# Side-chain replacements in a minibinder against tetratricopeptide repeat protein 9C

The target was tetratricopeptide repeat protein 9C.

Target sequence: MEKRLQEAQLYKEEGNQRYREGKYRDAVTCLLQMEPVNYERVREYSQKVLERQPDNAKALYRAGVAFFHLQDYDQARYYLLAAVNRQPKDANVRRYLQLTQSELNSYHRKEKQLYLGMFG

Starting minibinder: SFGDQILGLAIEAVKAKTPEELEVVLDKAEALNKQIEAAGDSDAINFYKELIGEVIERINAKIAQLEYEQHN

Backbone model:
Amino acid sequence: MEKRLQEAQLYKEEGNQRYREGKYRDAVTCLLQMEPVNYERVREYSQKVLERQPDNAKALYRAGVAFFHLQDYDQARYYLLAAVNRQPKDANVRRYLQLTQSELNSYHRKEKQLYLGMFG
Amino acid sequence: SFGDQILGLAIEAVKAKTPEELEVVLDKAEALNKQIEAAGDSDAINFYKELIGEVIERINAKIAQLEYEQHN
Repeated sequence: MEKRLQEAQLYKEEGNQRYREGKYRDAVTCLLQMEPVNYERVREYSQKVLERQPDNAKALYRAGVAFFHLQDYDQARYYLLAAVNRQPKDANVRRYLQLTQSELNSYHRKEKQLYLGMFG
Repeated sequence: SFGDQILGLAIEAVKAKTPEELEVVLDKAEALNKQIEAAGDSDAINFYKELIGEVIERINAKIAQLEYEQHN
């Protein structure tokens, strides 16, 4: 009896937390969508900065993120690796590097499955 | 709460109109991110790390886009 009540209270608390997270996610997403970003422009400007300052950590990060959103994950990885080399403790760079590696791994997994299916 | 602070920064970022104003918001967002990172690795804290990361990325992108527009 008491054990079941404690389990129900823990489940309720987890549900409440998931609900709050959903509300914050929705609100932030809505706000950010009010001002859409042209990532081609972000890429172009960031690369222009890199022409003058090849080791600029912010420009490397911004170029990498722009390539990520343009779905050029090989270029995104190149710039984000360069950014992490300049700022190894920057959580924002590490987050996008991890996202980029995940996309590359997913692509390679699907390509391998297609290849194996052709011979299987 | 971290959720309220992140939402407040997202609102500030939307209202900002210049790269200089956005740099101020970016500094605040990076400071908050450090506080969130220091709070541990619970599922709730990791959610806030991801959420603030999205806000920080968008601020960075908006700065670069506005500076592109100023040079073109």

All structures and effects on binding described here were computed, and none was measured experimentally.

## Variant 1: R58H

In the starting design, the first reference, R58 on binder helix 3 lay against target L32 and V37 and hydrogen-bonded to the L32 backbone. Its replacement by histidine was predicted to be neutral and was not kept. H58 still touched L32, lost V37, and met target E35 with a hydrogen bond. One polar contact may have compensated for the other.

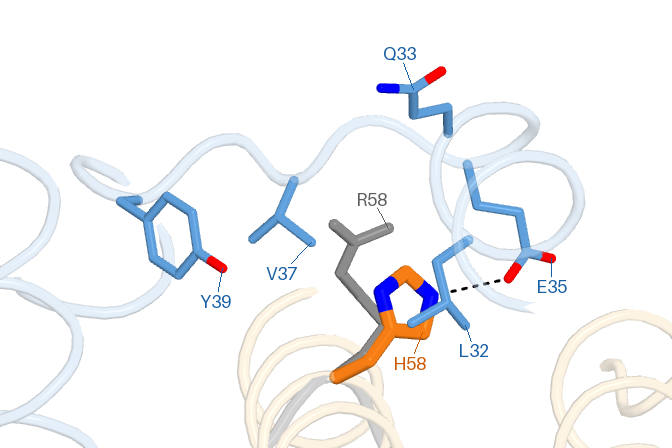
R58H beside target L32, Q33, E35, V37 and Y39, with the old side chain in gray, the new one in orange and target residues in blue. Throughout, dashed lines are the polar contacts of just the one model drawn; only those that persist from model to model count as bonds in the text.

## Variant 2: E23S+E57Y

Binder E23, on helix 2, formed salt bridges with target K58 and R62. On helix 3, E57 hydrogen-bonded to target Y39 and rested against Y39, V65 and Y96. The pair was predicted to be strongly deleterious, and the reference stood. S23 made no lasting contact, while Y57 added target H69 but lacked the hydrogen bond. Lost charge pairing or the bulky ring could have been responsible.

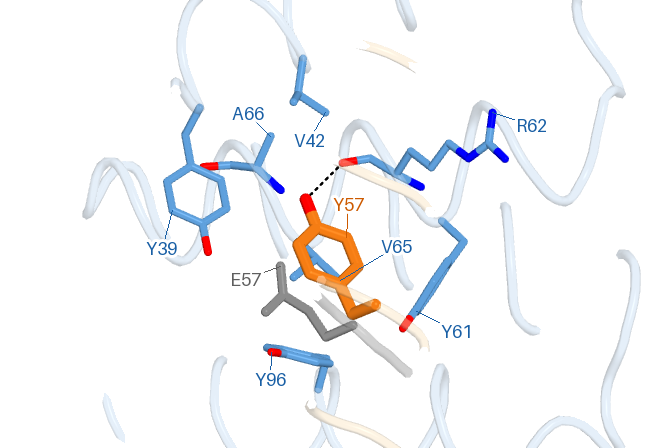
E57Y among target Y39, V42, Y61, R62, V65, A66 and Y96.

## Variant 3: L26Y

L26 on binder helix 2 only grazed target K58 and R62. Tyrosine here was predicted to be highly deleterious and was dropped. Y26 hydrogen-bonded to target N92, but binder E57, N60 and E67 lost interactions with target Y39, R62 and Y45, respectively. The larger ring may have disturbed the seating of neighboring helix 3.

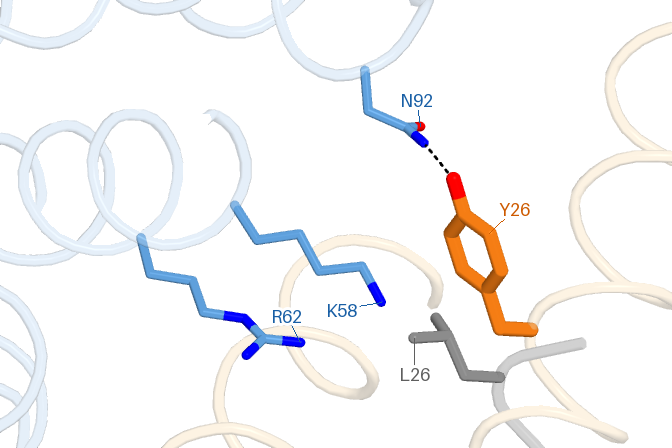
L26Y near target K58, R62 and N92.

## Variant 4: F47H+A61K

On binder helix 3, F47 lay across target E21, Y24 and R25, and A61 sat against target V37 and Y39. A large deleterious effect was predicted, so neither replacement was retained. The binder could not be placed reliably, leaving its new contacts unknown. Histidine is more polar than phenylalanine and lysine needs far more room than alanine, so either could have spoiled the fit.

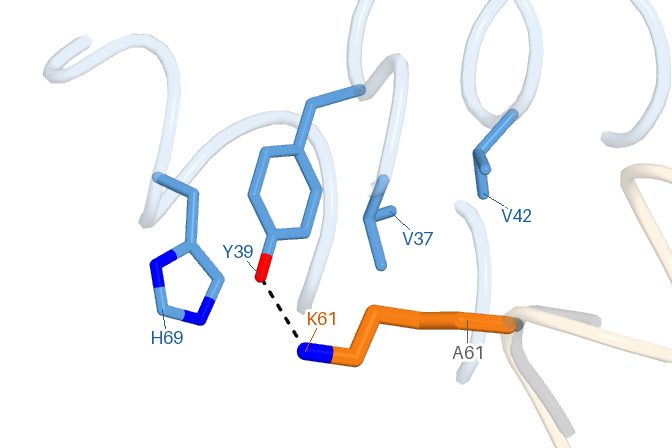
A61K with target V37, Y39, V42 and H69.

## Variant 5: V14L+N72T

V14 on binder helix 1 touched target L31, while the binder's terminal N72 brushed target K48. Together the replacements were predicted to be neutral, leaving the reference unchanged. L14 contacted target M34 and E35 instead of L31, T72 found no stable partner, and binder E67 lost its hydrogen bond to target Y45. Leucine seemed to relocate packing without improving it.

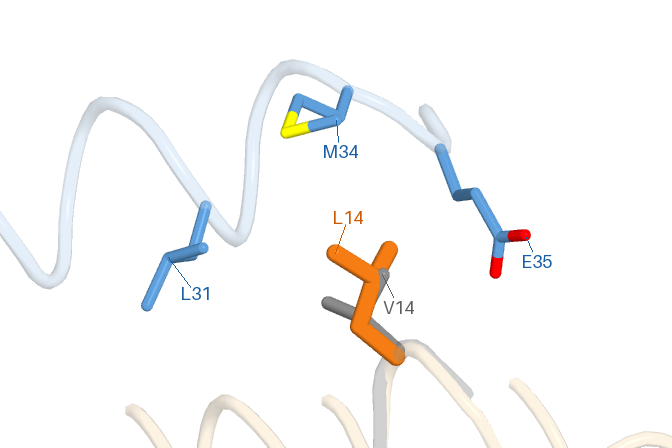
V14L beside target L31, M34 and E35.

## Variant 6: N60Y

Binder N60, on helix 3, fitted against target Y61 and R62 and hydrogen-bonded to R62. The replacement was predicted to be severely deleterious and was discarded. Y60 retained only Y61. Target R62 also lost binder E23 and I63, and target N92 lost binder I56, although binder E50 gained a salt bridge with target R25. The ring probably disrupted a network around R62 that the compact amide had supported.

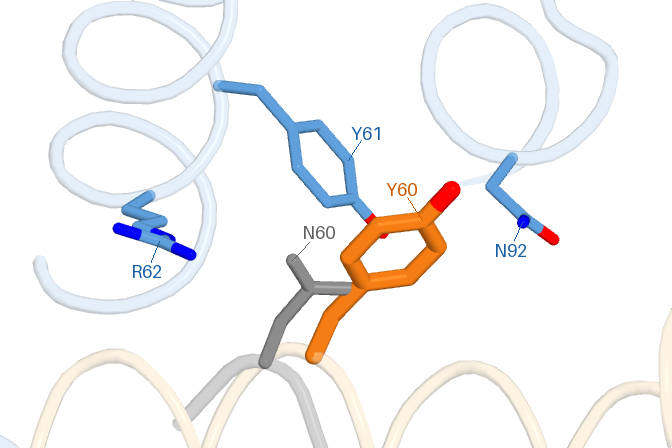
N60Y with target Y61, R62 and N92.

## Variant 7: E67F

Near the end of binder helix 3, E67 leaned on target Y45 and hydrogen-bonded to it. Phenylalanine was predicted to be beneficial, and this variant became the reference. F67 stayed against Y45 without the hydrogen bond. Binder E69 gained a salt bridge with target R41, while binder Y68 lost its hydrogen bond to target E44. An aromatic partner likely suited the Y45 ring better than a carboxylate, which is costly to remove from water.

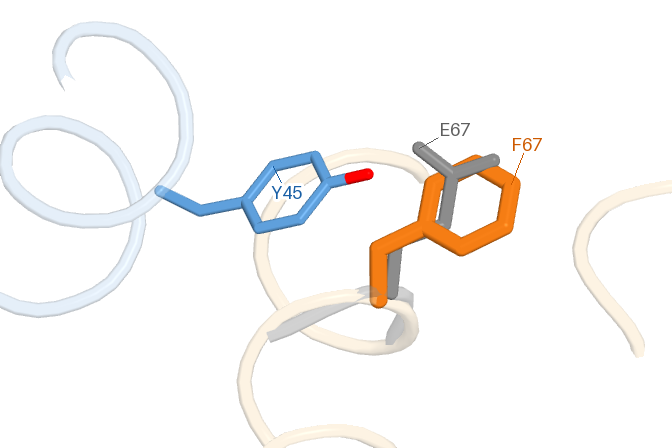
E67F beside target Y45.

## Variant 8: N33Q+R58H

N33 on binder helix 2 scarcely reached target A91 and N92. Binder R58 contacted target L32 and V37 and hydrogen-bonded to the L32 backbone. The combination was predicted to be beneficial, and both replacements joined E67F in the reference.

Binder Q33 hydrogen-bonded to target N92, and H58 lay against target L32 and E35. Binder V14 and K62 also gained packing with E35, as did binder Q65 with target N38. Glutamine's extra reach plausibly helped, since R58H alone had appeared neutral. That comparison preceded E67F, however, and N33Q was never tried alone.

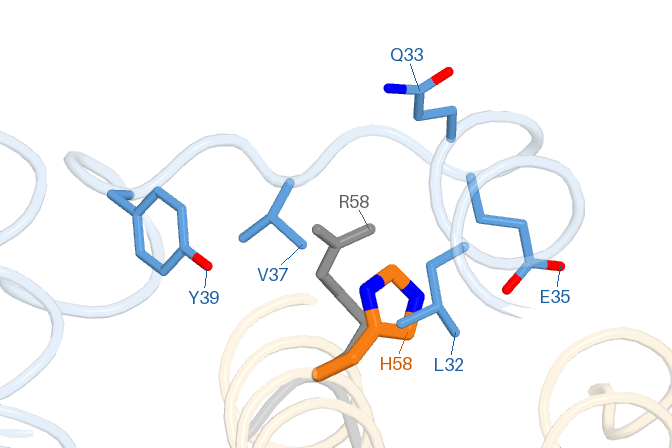
R58H among target L32, Q33, E35, V37 and Y39.

## Variant 9: H58F

The binder's new H58 rested on target L32 and E35. A neutral effect was predicted for phenylalanine, so histidine stayed. F58 kept both neighbors and added target V37, while binder K62 lost its packing with E35. This partly nonpolar patch apparently accommodated either ring.

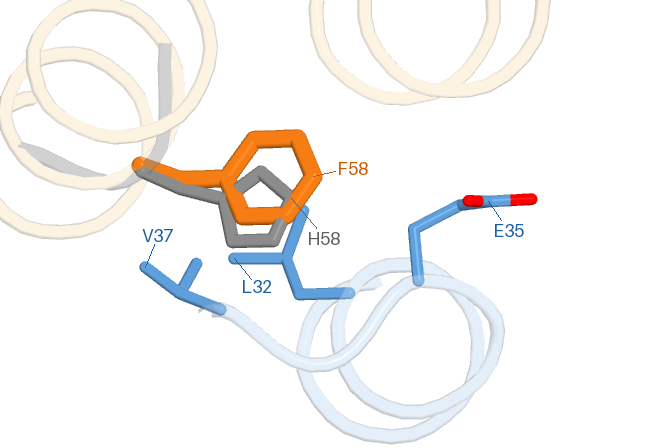
H58F near target L32, E35 and V37.

## Variant 10: E57M+I63Q

On binder helix 3, E57 touched target V65 and Y96 and hydrogen-bonded to Y39, while I63 lay along target R62. These replacements were predicted to be neutral and were not carried forward. M57 kept V65 and Y96 but lost Y39, and Q63 added a hydrogen bond to R62. Target K58 switched its salt bridge from binder E30 to E23. Gains and losses may have balanced, or a flexible chain at position 57 may have mattered more than its charge.

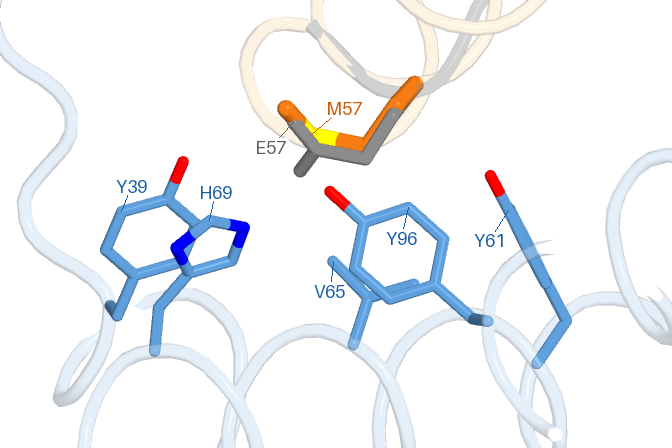
E57M among target Y39, Y61, V65, H69 and Y96.

## Variant 11: Q33L+Q65E

Binder Q33 hydrogen-bonded to target N92. Q65, on helix 3, touched target N38 and R41 and hydrogen-bonded to the N38 backbone. Changing both was predicted to be deleterious, and the reference kept its glutamines. L33 only skimmed target A91 and N92, whereas E65 preserved the backbone bond and added target V37. Loss of the N92 bond was a plausible cause, consistent with variant 8, though a cost from the new charge could not be excluded.

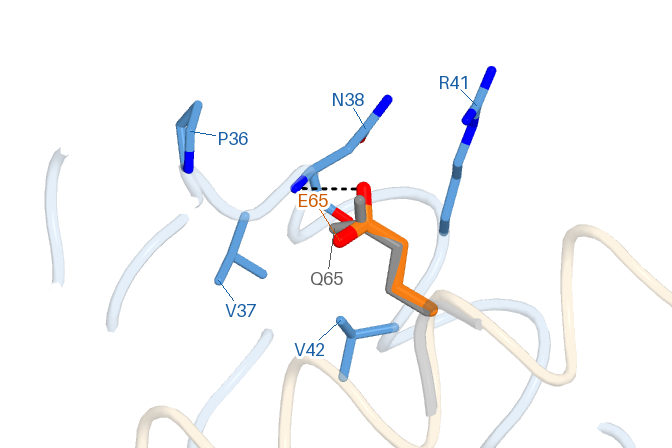
Q65E beside target P36, V37, N38, R41 and V42.

## Variant 12: L7V

L7 on binder helix 1 contacted target A27. Shortening it to valine was predicted to be neutral, and leucine remained. V7 touched target Y24 as well as A27. Binder A10, Y48 and V55 picked up target L31, Y24 and V28, respectively, while binder A44 lost target Q17. The helices seemed to settle into a different but comparable fit.

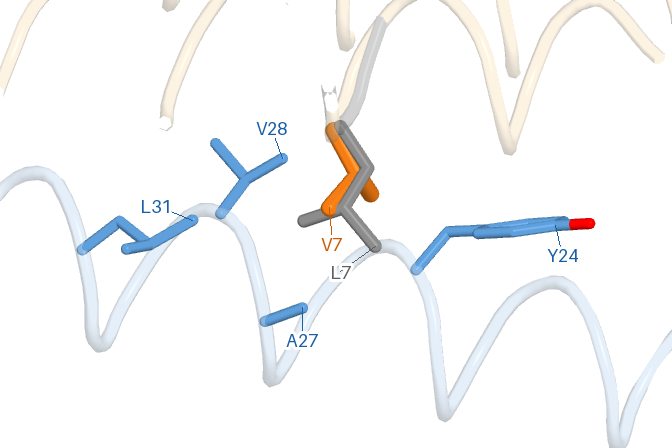
L7V with target Y24, A27, V28 and L31.

## Variant 13: G53T+H71E

On binder helix 3, G53 made only glancing contact with target N92 and R95, as did H71 with target Y45. The prediction for the pair was neutral, and it was not adopted. T53 lay against R95 with a hydrogen bond, and E71 met Y45 and formed a salt bridge with target K48. The added contacts did not explain the lack of gain, although competition from water can make such polar interactions worth little.

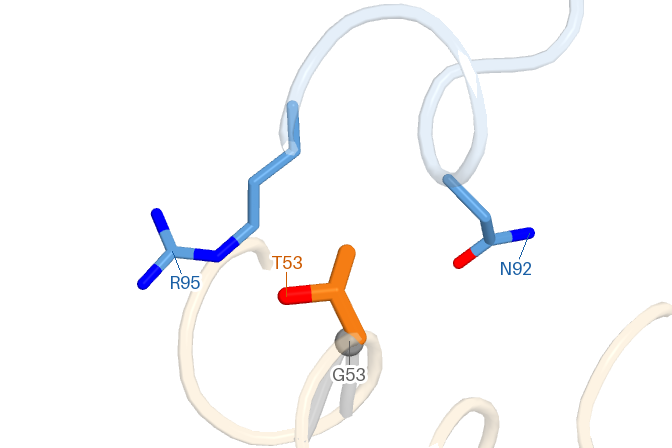
G53T near target N92 and R95.

## Variant 14: I56N

Binder I56, on helix 3, rested against target N92. Asparagine was predicted to be neutral there, so the reference held. N56 kept the contact and added a hydrogen bond, while binder K62 traded packing with target E35 for a bond to the target P36 backbone. The new polar interactions may only have offset the loss of nonpolar surface.

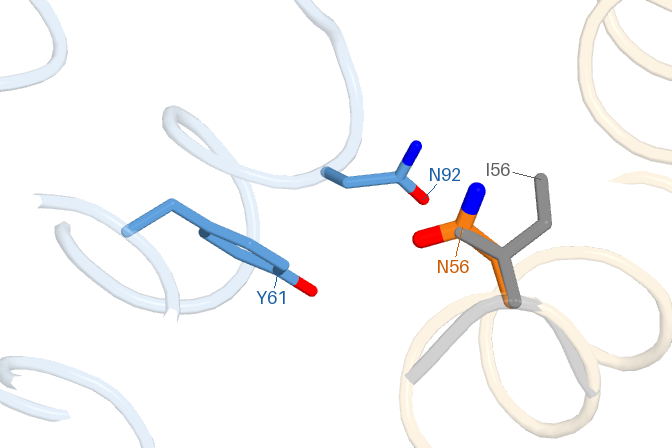
I56N beside target Y61 and N92.

## Variant 15: L7R

Binder L7, the helix 1 neighbor of target A27, was changed to arginine. The effect was predicted to be neutral, and the replacement was set aside. R7 still touched A27, and binder A10 gained target L31. Arginine's aliphatic stem probably stood in for leucine, which together with the valine result suggested a permissive position.

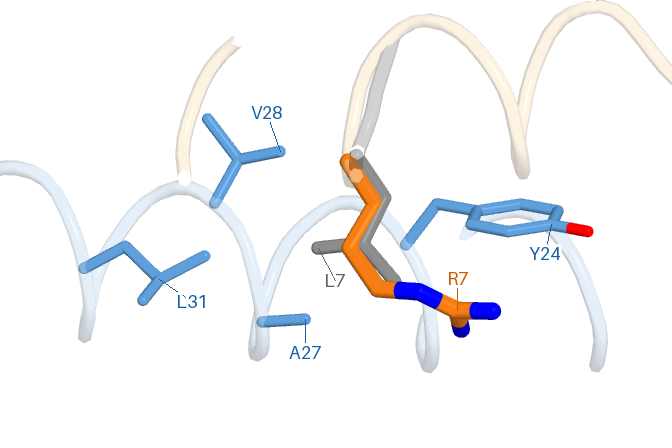
L7R with target Y24, A27, V28 and L31.

## Variant 16: D4A+D43L

D4 on binder helix 1 lay against target Y24, with both side-chain and backbone hydrogen bonds. D43 on helix 3 hardly reached target E21. Removing both charges was predicted to be neutral, and neither change was kept. A4 touched Y24 without the bonds, and L43 had no persistent partner. Binder S1, I11 and A44 also lost interactions, but L7 gained target Y24 and V28, and A10 gained V28. This nonpolar packing may have compensated.

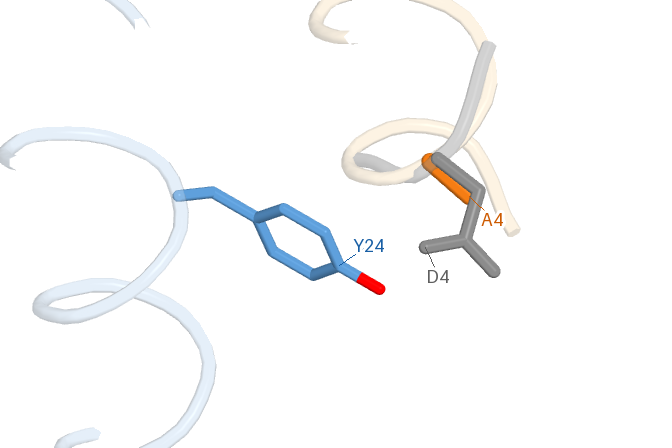
D4A beside target Y24.

## Variant 17: E37F

E37 on binder helix 2 was in marginal contact with target A91. Phenylalanine was predicted to be neutral and did not enter the reference. F37 settled against A91, but an alanine probably offered too little surface for the ring to matter.

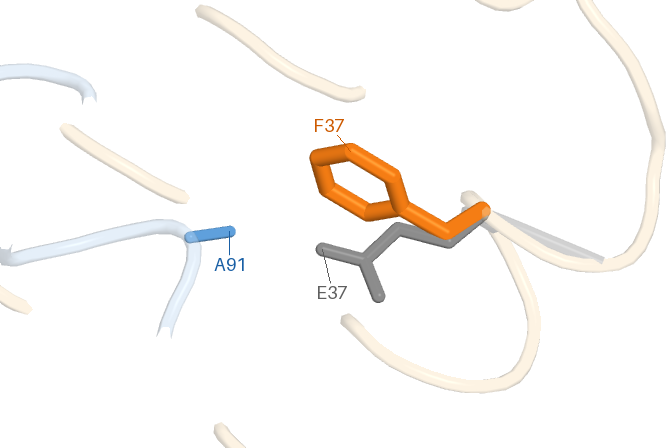
E37F near target A91.

## The final design

The best design was variant 8, carrying N33Q+R58H+E67F. Relative to the start, these replacements together were predicted to be strongly beneficial, and the interface was modeled with confidence.

Final sequence: SFGDQILGLAIEAVKAKTPEELEVVLDKAEALQKQIEAAGDSDAINFYKELIGEVIEHINAKIAQLFYEQHN

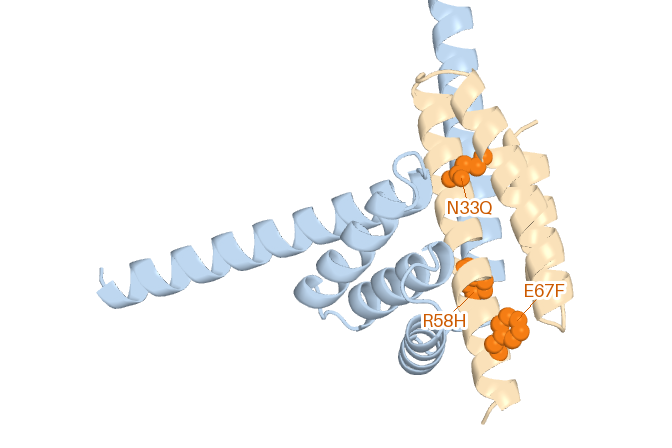
The whole final complex, with the target in pale blue, the binder in pale orange and the side chains that differ from the start as orange spheres.

## What this target wanted from a binder

The predictions favored an interface carried mainly by binder helix 3. At one end, nonpolar F47 and L51 covered the region around target Y24 and R25, while acidic E50 and E54 paired with target R95 and R25. In the middle, the favored binder residues were a flexible chain at 57 against target V65 and Y96, a compact amide at 60 bonded to target R62, and a small alanine at 61 against target V37 and Y39. Farther along, binder Q65 bonded to the target N38 backbone, and phenylalanine was preferred to glutamate at 67 against target Y45, the only gain traced to a single replacement.

On helix 2, the favored design had a glutamine at 33, long enough to hydrogen-bond to target N92. It arrived with histidine at 58, a helix 3 position that also accommodated arginine or phenylalanine. Binder positions 7, 37 and 56 tolerated the single replacements tried, and extra contacts alone did not ensure better predicted binding.

The predictions argued against tyrosine at binder positions 26 and 60, both near target R62. They also disfavored E23S+E57Y, F47H+A61K and Q33L+Q65E, although those were judged only as pairs. Overall, they favored keeping extra bulk out of the center, preserving the polar contacts to target R62 and N92, and giving target Y45 an aromatic partner.